User: What is the target, and where does the binder sit on it?

Model: The target is a methyltransferase type 11 domain-containing protein, possibly just one domain of it. The site combines an exposed strand edge with neighbouring helices and loops. All structures and binding outcomes here come from computation, not from measurement.

User: The binder is a 68-residue minibinder, and these are the sequences.

Target: MSQQLSLLEETPEPLLRLDLGCGPNPRTGFEGVDERNFPGVTHVVDLRKPWPWKDSTVSEAHCSHFIEHLEALERVHFVNELHRVLVPGGSCFCVTPHWSSCRAYGDLTHKWPPVSEFWFYYLDAEWRKVNAPHNDFYKCDFAVTGSFNLHPLIATRNLEYQQHAVTFWKEATPDIVFTLVKR

Starting binder: MSDNENYRIIDSLIHDPNGNLIDADQTEIRDGLIWVRLIDPDGSKRWVPLADLIDEGFTVQLVFEPKR

How do they meet?

Model: The binder's fifth strand pairs with the target's strand, backbone to backbone: V60 with L150, L62 with F148 and F64 with G146. The binder's N-terminal region touches the target's F118, Y121, Q163 and T167, and its helix lies against P152, A155 and T156. Throughout, residues numbered up to 68 are the binder's, and those above 100 are the target's. Each variant is built on the best design so far and compared with it.

User: What does L62E+F64L+P66A do? In the fifth strand, L62 packs against F148, L150, L159 and Q162, F64 against E117, F120 and G146 through F148, and P66 against Y121.

Model: It is predicted to bind far worse and is dropped. No reliable pose emerges, so the new contacts are unknown. Burying a charge among hydrophobic residues while shrinking two nearby side chains is probably costly, though the edits are not tested separately.

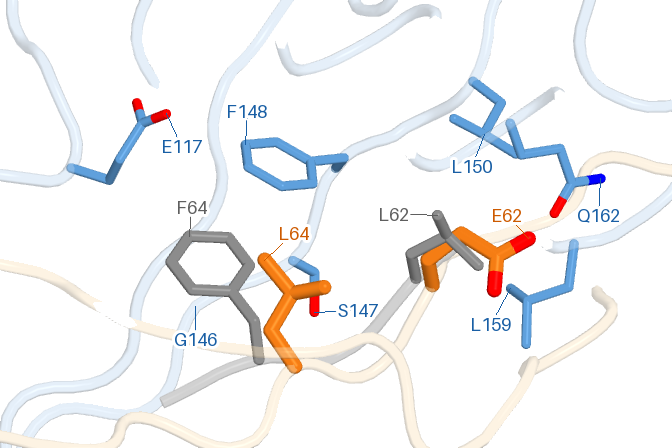
L62E and F64L, laid onto the earlier pose near the target's F148, L150 and E117, with old side chains gray, new ones orange and target residues blue. Only one of the repeated predictions is pictured each time, with dashes for its possible hydrogen bonds; only those that persist from model to model count as bonds in the text.

User: And Y7R? Y7, in the first strand, touches E117 and F148 and hydrogen-bonds to T167.

Model: Predicted affinity holds level, so Y7 stays. Arginine keeps the F148 and T167 contacts and forms a salt bridge with E117, perhaps just compensating for the lost ring.

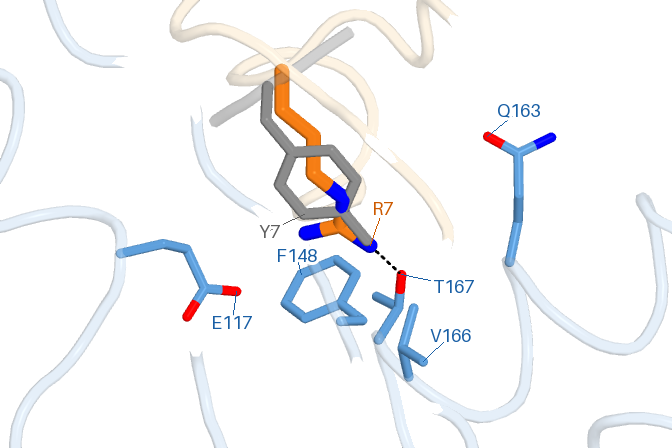
Y7R with the target's E117, F148 and T167.

User: How about N4D+I54V? Loop residue N4 hydrogen-bonds to T167, and I54 in the helix rests on P152, A155 and T156.

Model: The modelled interaction is about the same, and neither edit is kept. D4 finds no steady partner, while V54 retains P152 and T156 but loses A155. The lost contacts seem to matter little.

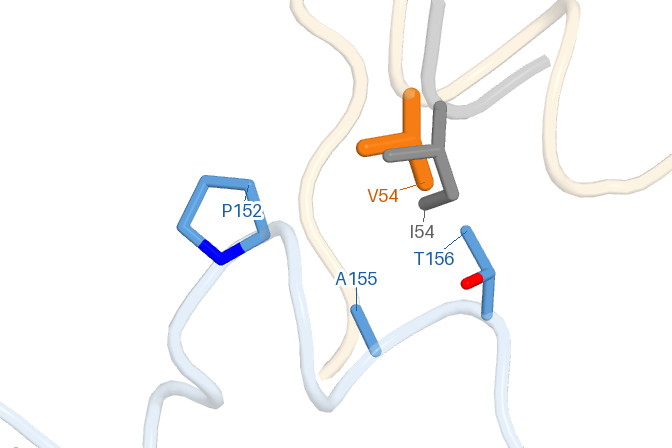
I54V with the target's P152, A155 and T156.

User: What about N6Y+P66L? N6, in a loop, touches F118 and hydrogen-bonds to Y121 through its backbone, while P66 leans on Y121.

Model: The modelled interaction gets stronger, making this the best design so far. Y6 adds packing against Y121, and L66 reaches F120 as well as Y121. Larger, more hydrophobic side chains plausibly cover this aromatic patch better, though either edit could be responsible.

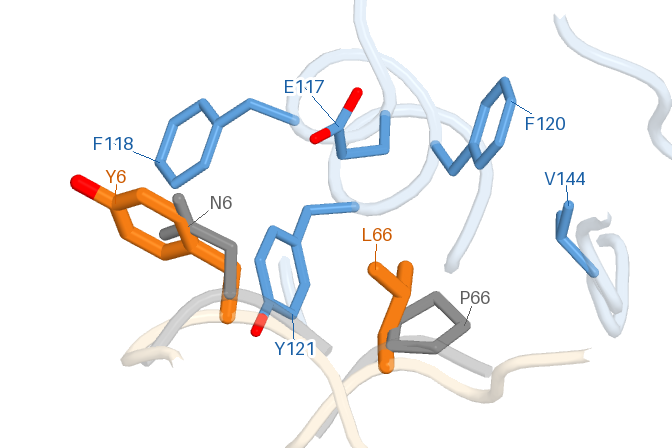
N6Y and P66L with the target's F118, F120 and Y121.

User: Then Y6D+L66P? Y6 now lies against F118 and Y121, and L66 against F120 and Y121.

Model: Predicted affinity falls, so Y6 and L66 remain. D6 keeps the backbone bond to Y121 but stops packing on it, and P66 still touches both rings. Placing a negative charge near E117 may hurt, as may proline's restricted backbone.

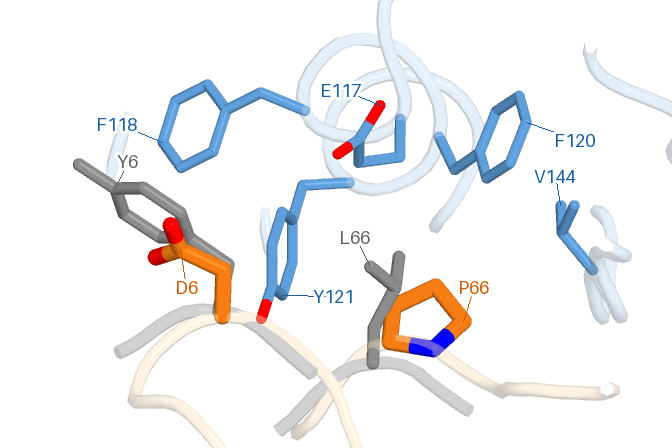
Y6D and L66P with the target's E117, F118, F120 and Y121.

User: What happens with N4H+R37K+T59S? N4 now only grazes T167, R37 in the third strand has no steady target contact, and T59 in the fifth brushes N149.

Model: Predicted binding hardly moves, and the variant is set aside. H4 settles against T167, while K37 and S59 behave like their predecessors, as might be expected of conservative swaps at the margins.

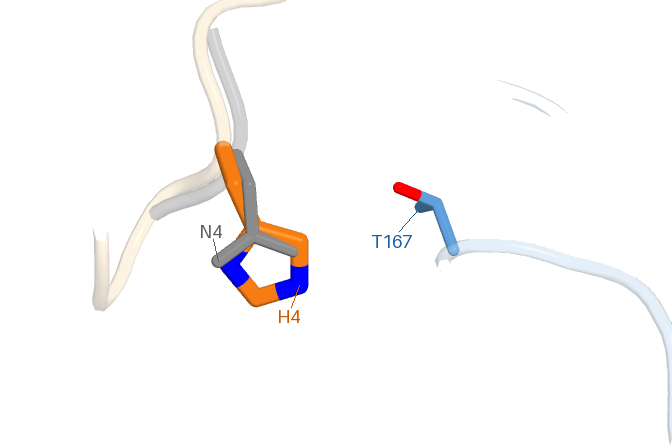
N4H with the target's T167.

User: And A51S? This helix residue just grazes T156.

Model: The modelled interaction is essentially unchanged, so A51 stays. Serine also only skims T156, and its hydroxyl apparently finds nothing useful.

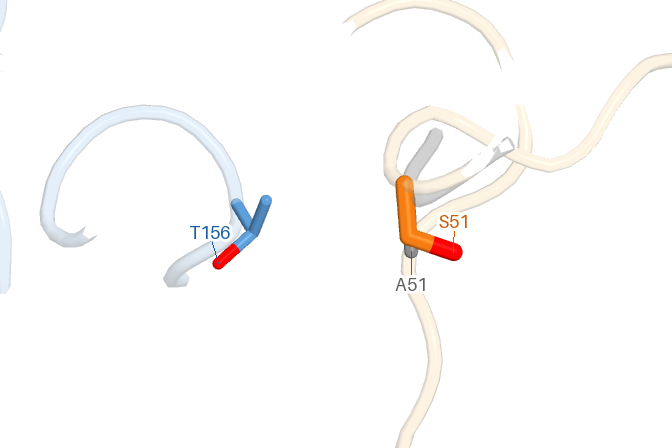
A51S with the target's T156.

User: What does I9V do? I9, in the first strand, contacts F148 and Q163.

Model: It is predicted to bind about as well and is not adopted. Valine keeps Q163 but falls short of F148, suggesting that this extra reach is dispensable.

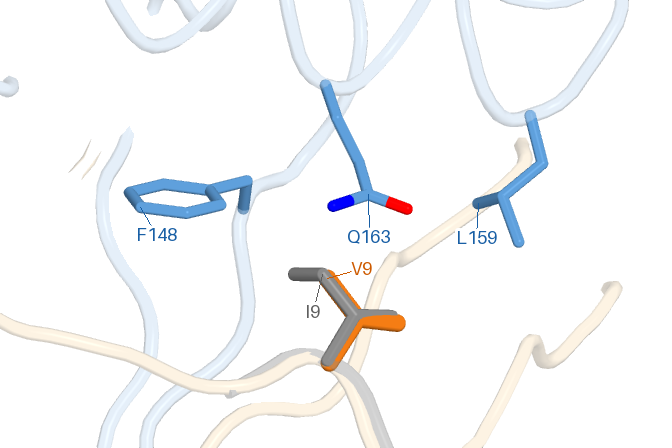
I9V with the target's F148, L159 and Q163.

User: How does V60M+F64Y+R68D fare? V60 packs against L150 and A155, and F64 sits between E117, F120 and the target's strand. R68, at the tail, forms a salt bridge with D124 but lies near the like-charged R183.

Model: This variant is predicted to bind worse and is discarded. M60 adds Q162, Y64 keeps the phenylalanine's contacts, and D68 has no steady partner. The lost salt bridge could explain it, but so could crowding at 60 or a partly buried hydroxyl at 64.

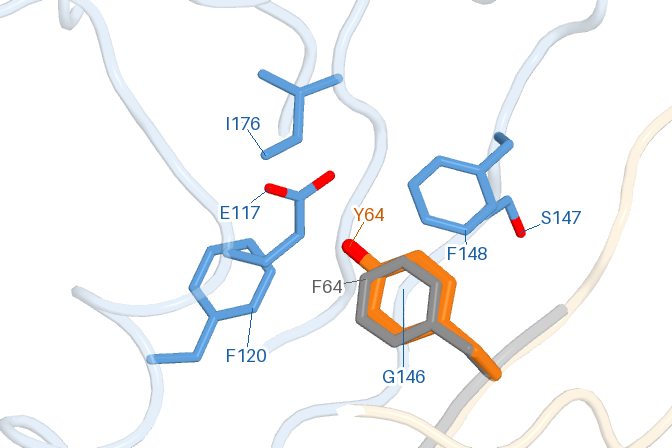
F64Y with the target's E117, F120, F148 and I176.

User: What about I29T? I29, in the second strand, has no steady contact with the target.

Model: Predicted affinity rises, and T29 joins the best design so far. Threonine itself only brushes N158, but the binder's I34 gains a backbone hydrogen bond with T156, and A51 now packs against T156. The benefit may be indirect, with a smaller, polar residue letting this side of the binder settle closer.

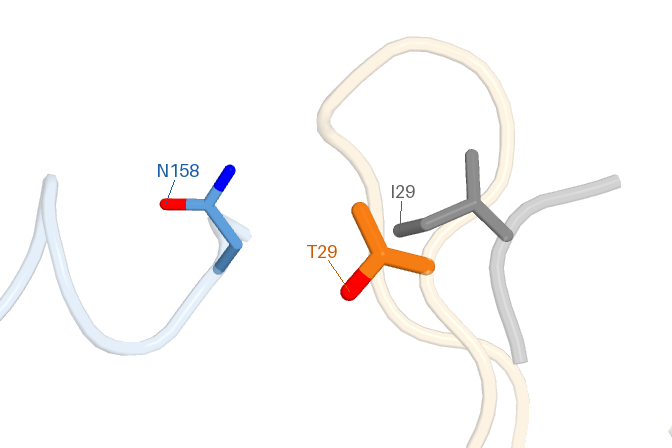
I29T with the target's N158.

User: And M1L+I34S+L50V? M1 grazes E160. I34, in the third strand, has that bond with T156 and touches R157 and N158. L50, in the helix, skims A155 and T156.

Model: The variant is predicted to bind better, so all three edits carry forward. L1 has no steady contact, S34 gives up the packing but keeps the backbone bond, and V50 rests on T156. The binder's G32 also gains a backbone hydrogen bond to R157. Less bulk may suit this polar stretch, although no edit can be credited alone.

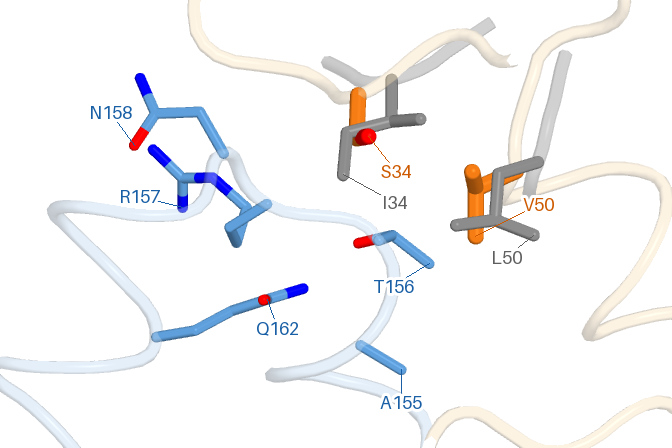
I34S and L50V with the target's T156, R157 and N158.

User: What comes of D3W+Y6N+L66M? Loop residue D3 has no steady partner, Y6 touches E117, F118 and Y121, and L66 touches F120 and Y121.

Model: Predicted affinity stays about level, and nothing is kept. W3 reaches F168, M66 adds E117, and N6 retains only F118 and its backbone bond to Y121. The gains may offset the losses, or tyrosine at 6 may matter little.

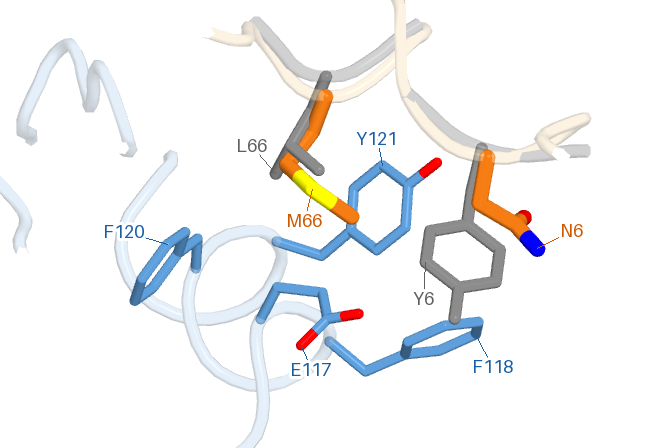
Y6N and L66M with the target's E117, F118, F120 and Y121.

User: And Y6R+V60W+F64I? Y6 covers the aromatic patch, V60 meets L150 and A155, and F64 spans E117, F120 and the target's strand.

Model: Here the modelled interaction gets weaker, so the best design so far stands. R6 stops packing on E117 and Y121, I64 loses F120 and S147, and W60 gains no partner. The binder's L62 also slips away from F148 and L159. Poorer packing along the paired strands is a likely cause, though it cannot be pinned on one edit.

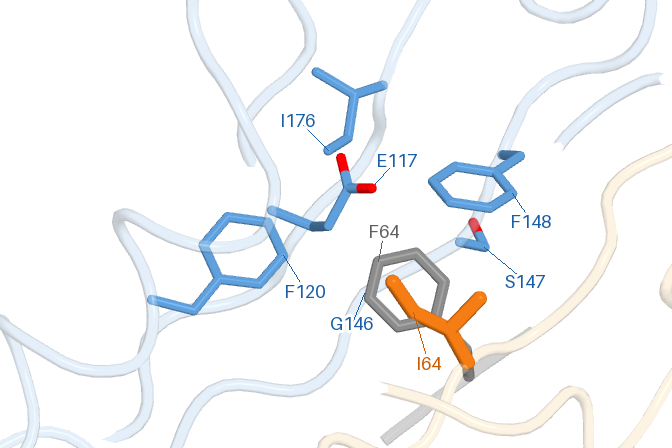
F64I with the target's E117, F120, S147 and F148.

User: What about G32L+A51I+Q61P? Loop residue G32 bonds to R157 through its backbone, A51 touches T156, and Q61 in the fifth strand lies against S147 and N149.

Model: Predicted affinity falls sharply, and the variant is dropped. L32 and I51 keep the old contacts, but P61 only skims the target's strand, and neighbouring V60 loses both its backbone bond and its packing with L150. Proline lacks an amide hydrogen and distorts strands, making it the main suspect, though the other edits may contribute.

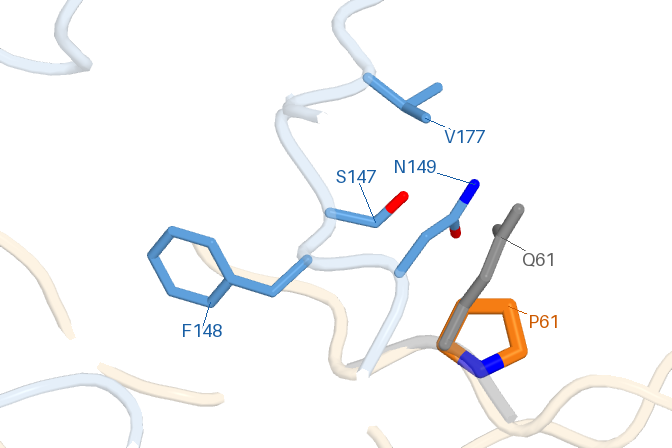
Q61P with the target's S147, F148 and N149.

User: How about N4Y+I9G+L33P? N4 hydrogen-bonds to T167 in this design, I9 touches F148 and Q163, and L33 in the third strand brushes T156 and R157.

Model: The modelled interaction gets much weaker, so none of these is kept. Y4 lies against Q163, T167 and F168, G9 trades its packing for a backbone bond to Q163, and P33 touches T156. The binder's A51 and I54 both lose T156. Glycine and proline in strands may unsettle the fold enough to outweigh the new contacts.

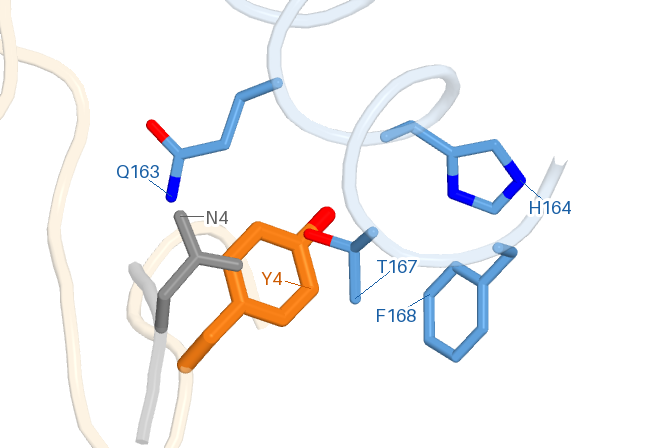
N4Y with the target's Q163, T167 and F168.

User: And S2I? S2, in the N-terminal loop, currently has no steady target contact.

Model: There is no real change in predicted binding, and S2 stays. I2 touches H164 and F168 and makes a backbone bond to Q163, while V50 loses T156. Contacts from a presumably flexible end may be worth little.

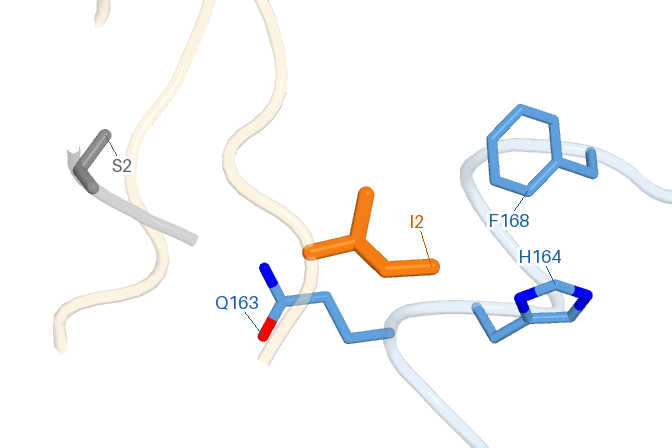
S2I with the target's Q163, H164 and F168, the old binder laid onto the new pose.

User: What does L62I+F64M do? L62 packs against F148, L150, L159 and Q162, and F64 against E117, F120 and the target's strand.

Model: The pair is predicted to bind about equally well and is not carried forward. Both backbone bonds survive, I62 exchanges L159 for V166, and M64 keeps the ring's partners while adding I176. Hydrophobic side chains that fill similar space seem acceptable here.

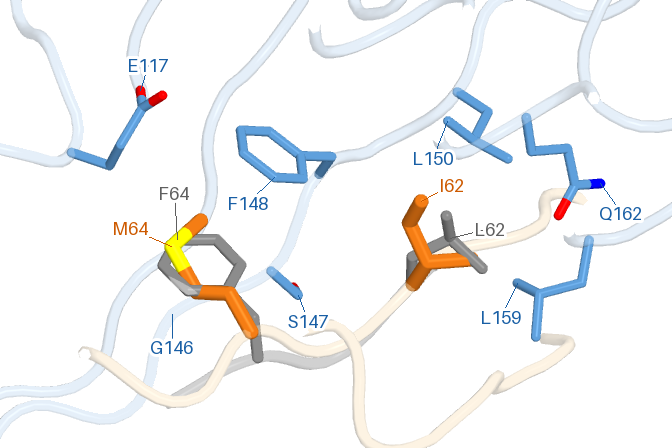
L62I and F64M with the target's E117, F148, L150 and L159.

User: What about Y7R on this background? Y7 here touches F148 and hydrogen-bonds to T167.

Model: Again the modelled interaction is about unchanged, and Y7 is retained. R7 preserves both contacts and forms the E117 salt bridge, whose benefit is perhaps cancelled by the cost of stripping water from the charges.

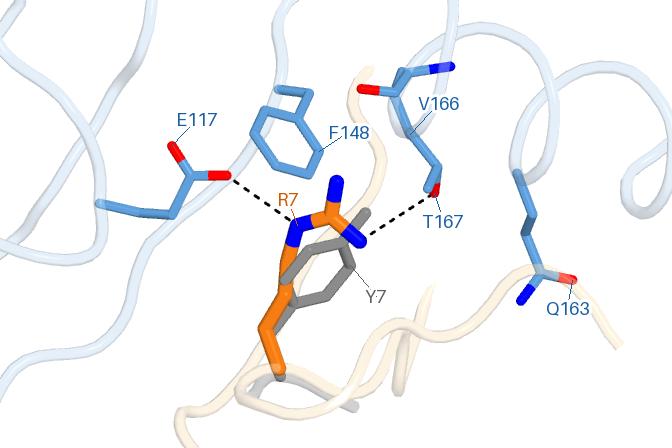
Y7R with the target's E117, F148 and T167.

User: Which design comes out best overall?

Model: The one carrying M1L+N6Y+I29T+I34S+L50V+P66L. It is predicted to bind far better than the start, with a confidently modelled interface.

Final binder: LSDNEYYRIIDSLIHDPNGNLIDADQTETRDGLSWVRLIDPDGSKRWVPVADLIDEGFTVQLVFELKR

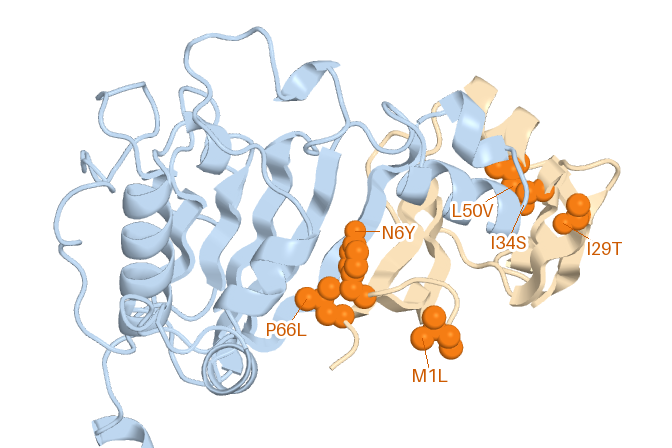
The whole final complex, with the target pale blue, the binder pale orange and side chains that differ from the start as orange spheres.

User: So what does this target want from a binder?

Model: The predictions favor an unbroken binder strand whose positions 60, 62 and 64 pair with the target's L150, F148 and G146. Valine suits 60, and hydrophobic residues suit 62 and 64, either leucine with phenylalanine or isoleucine with methionine. By the target's F118, F120 and Y121, they favor tyrosine at 6 with leucine at 66, while position 7 accepts tyrosine or arginine. Near the target's T156 to N158, they favor modest side chains, with T29, S34 and V50 accompanying closer backbone contact.

The predictions caution against a charge at binder position 62, proline or glycine within strands, larger residues at 60, and aspartate at 6 or 68. Each of those warnings comes from combined edits and remains an inference. Extra contacts at the binder's N-terminus bring no clear predicted gain, so the paired strand and the patches on either side deserve priority.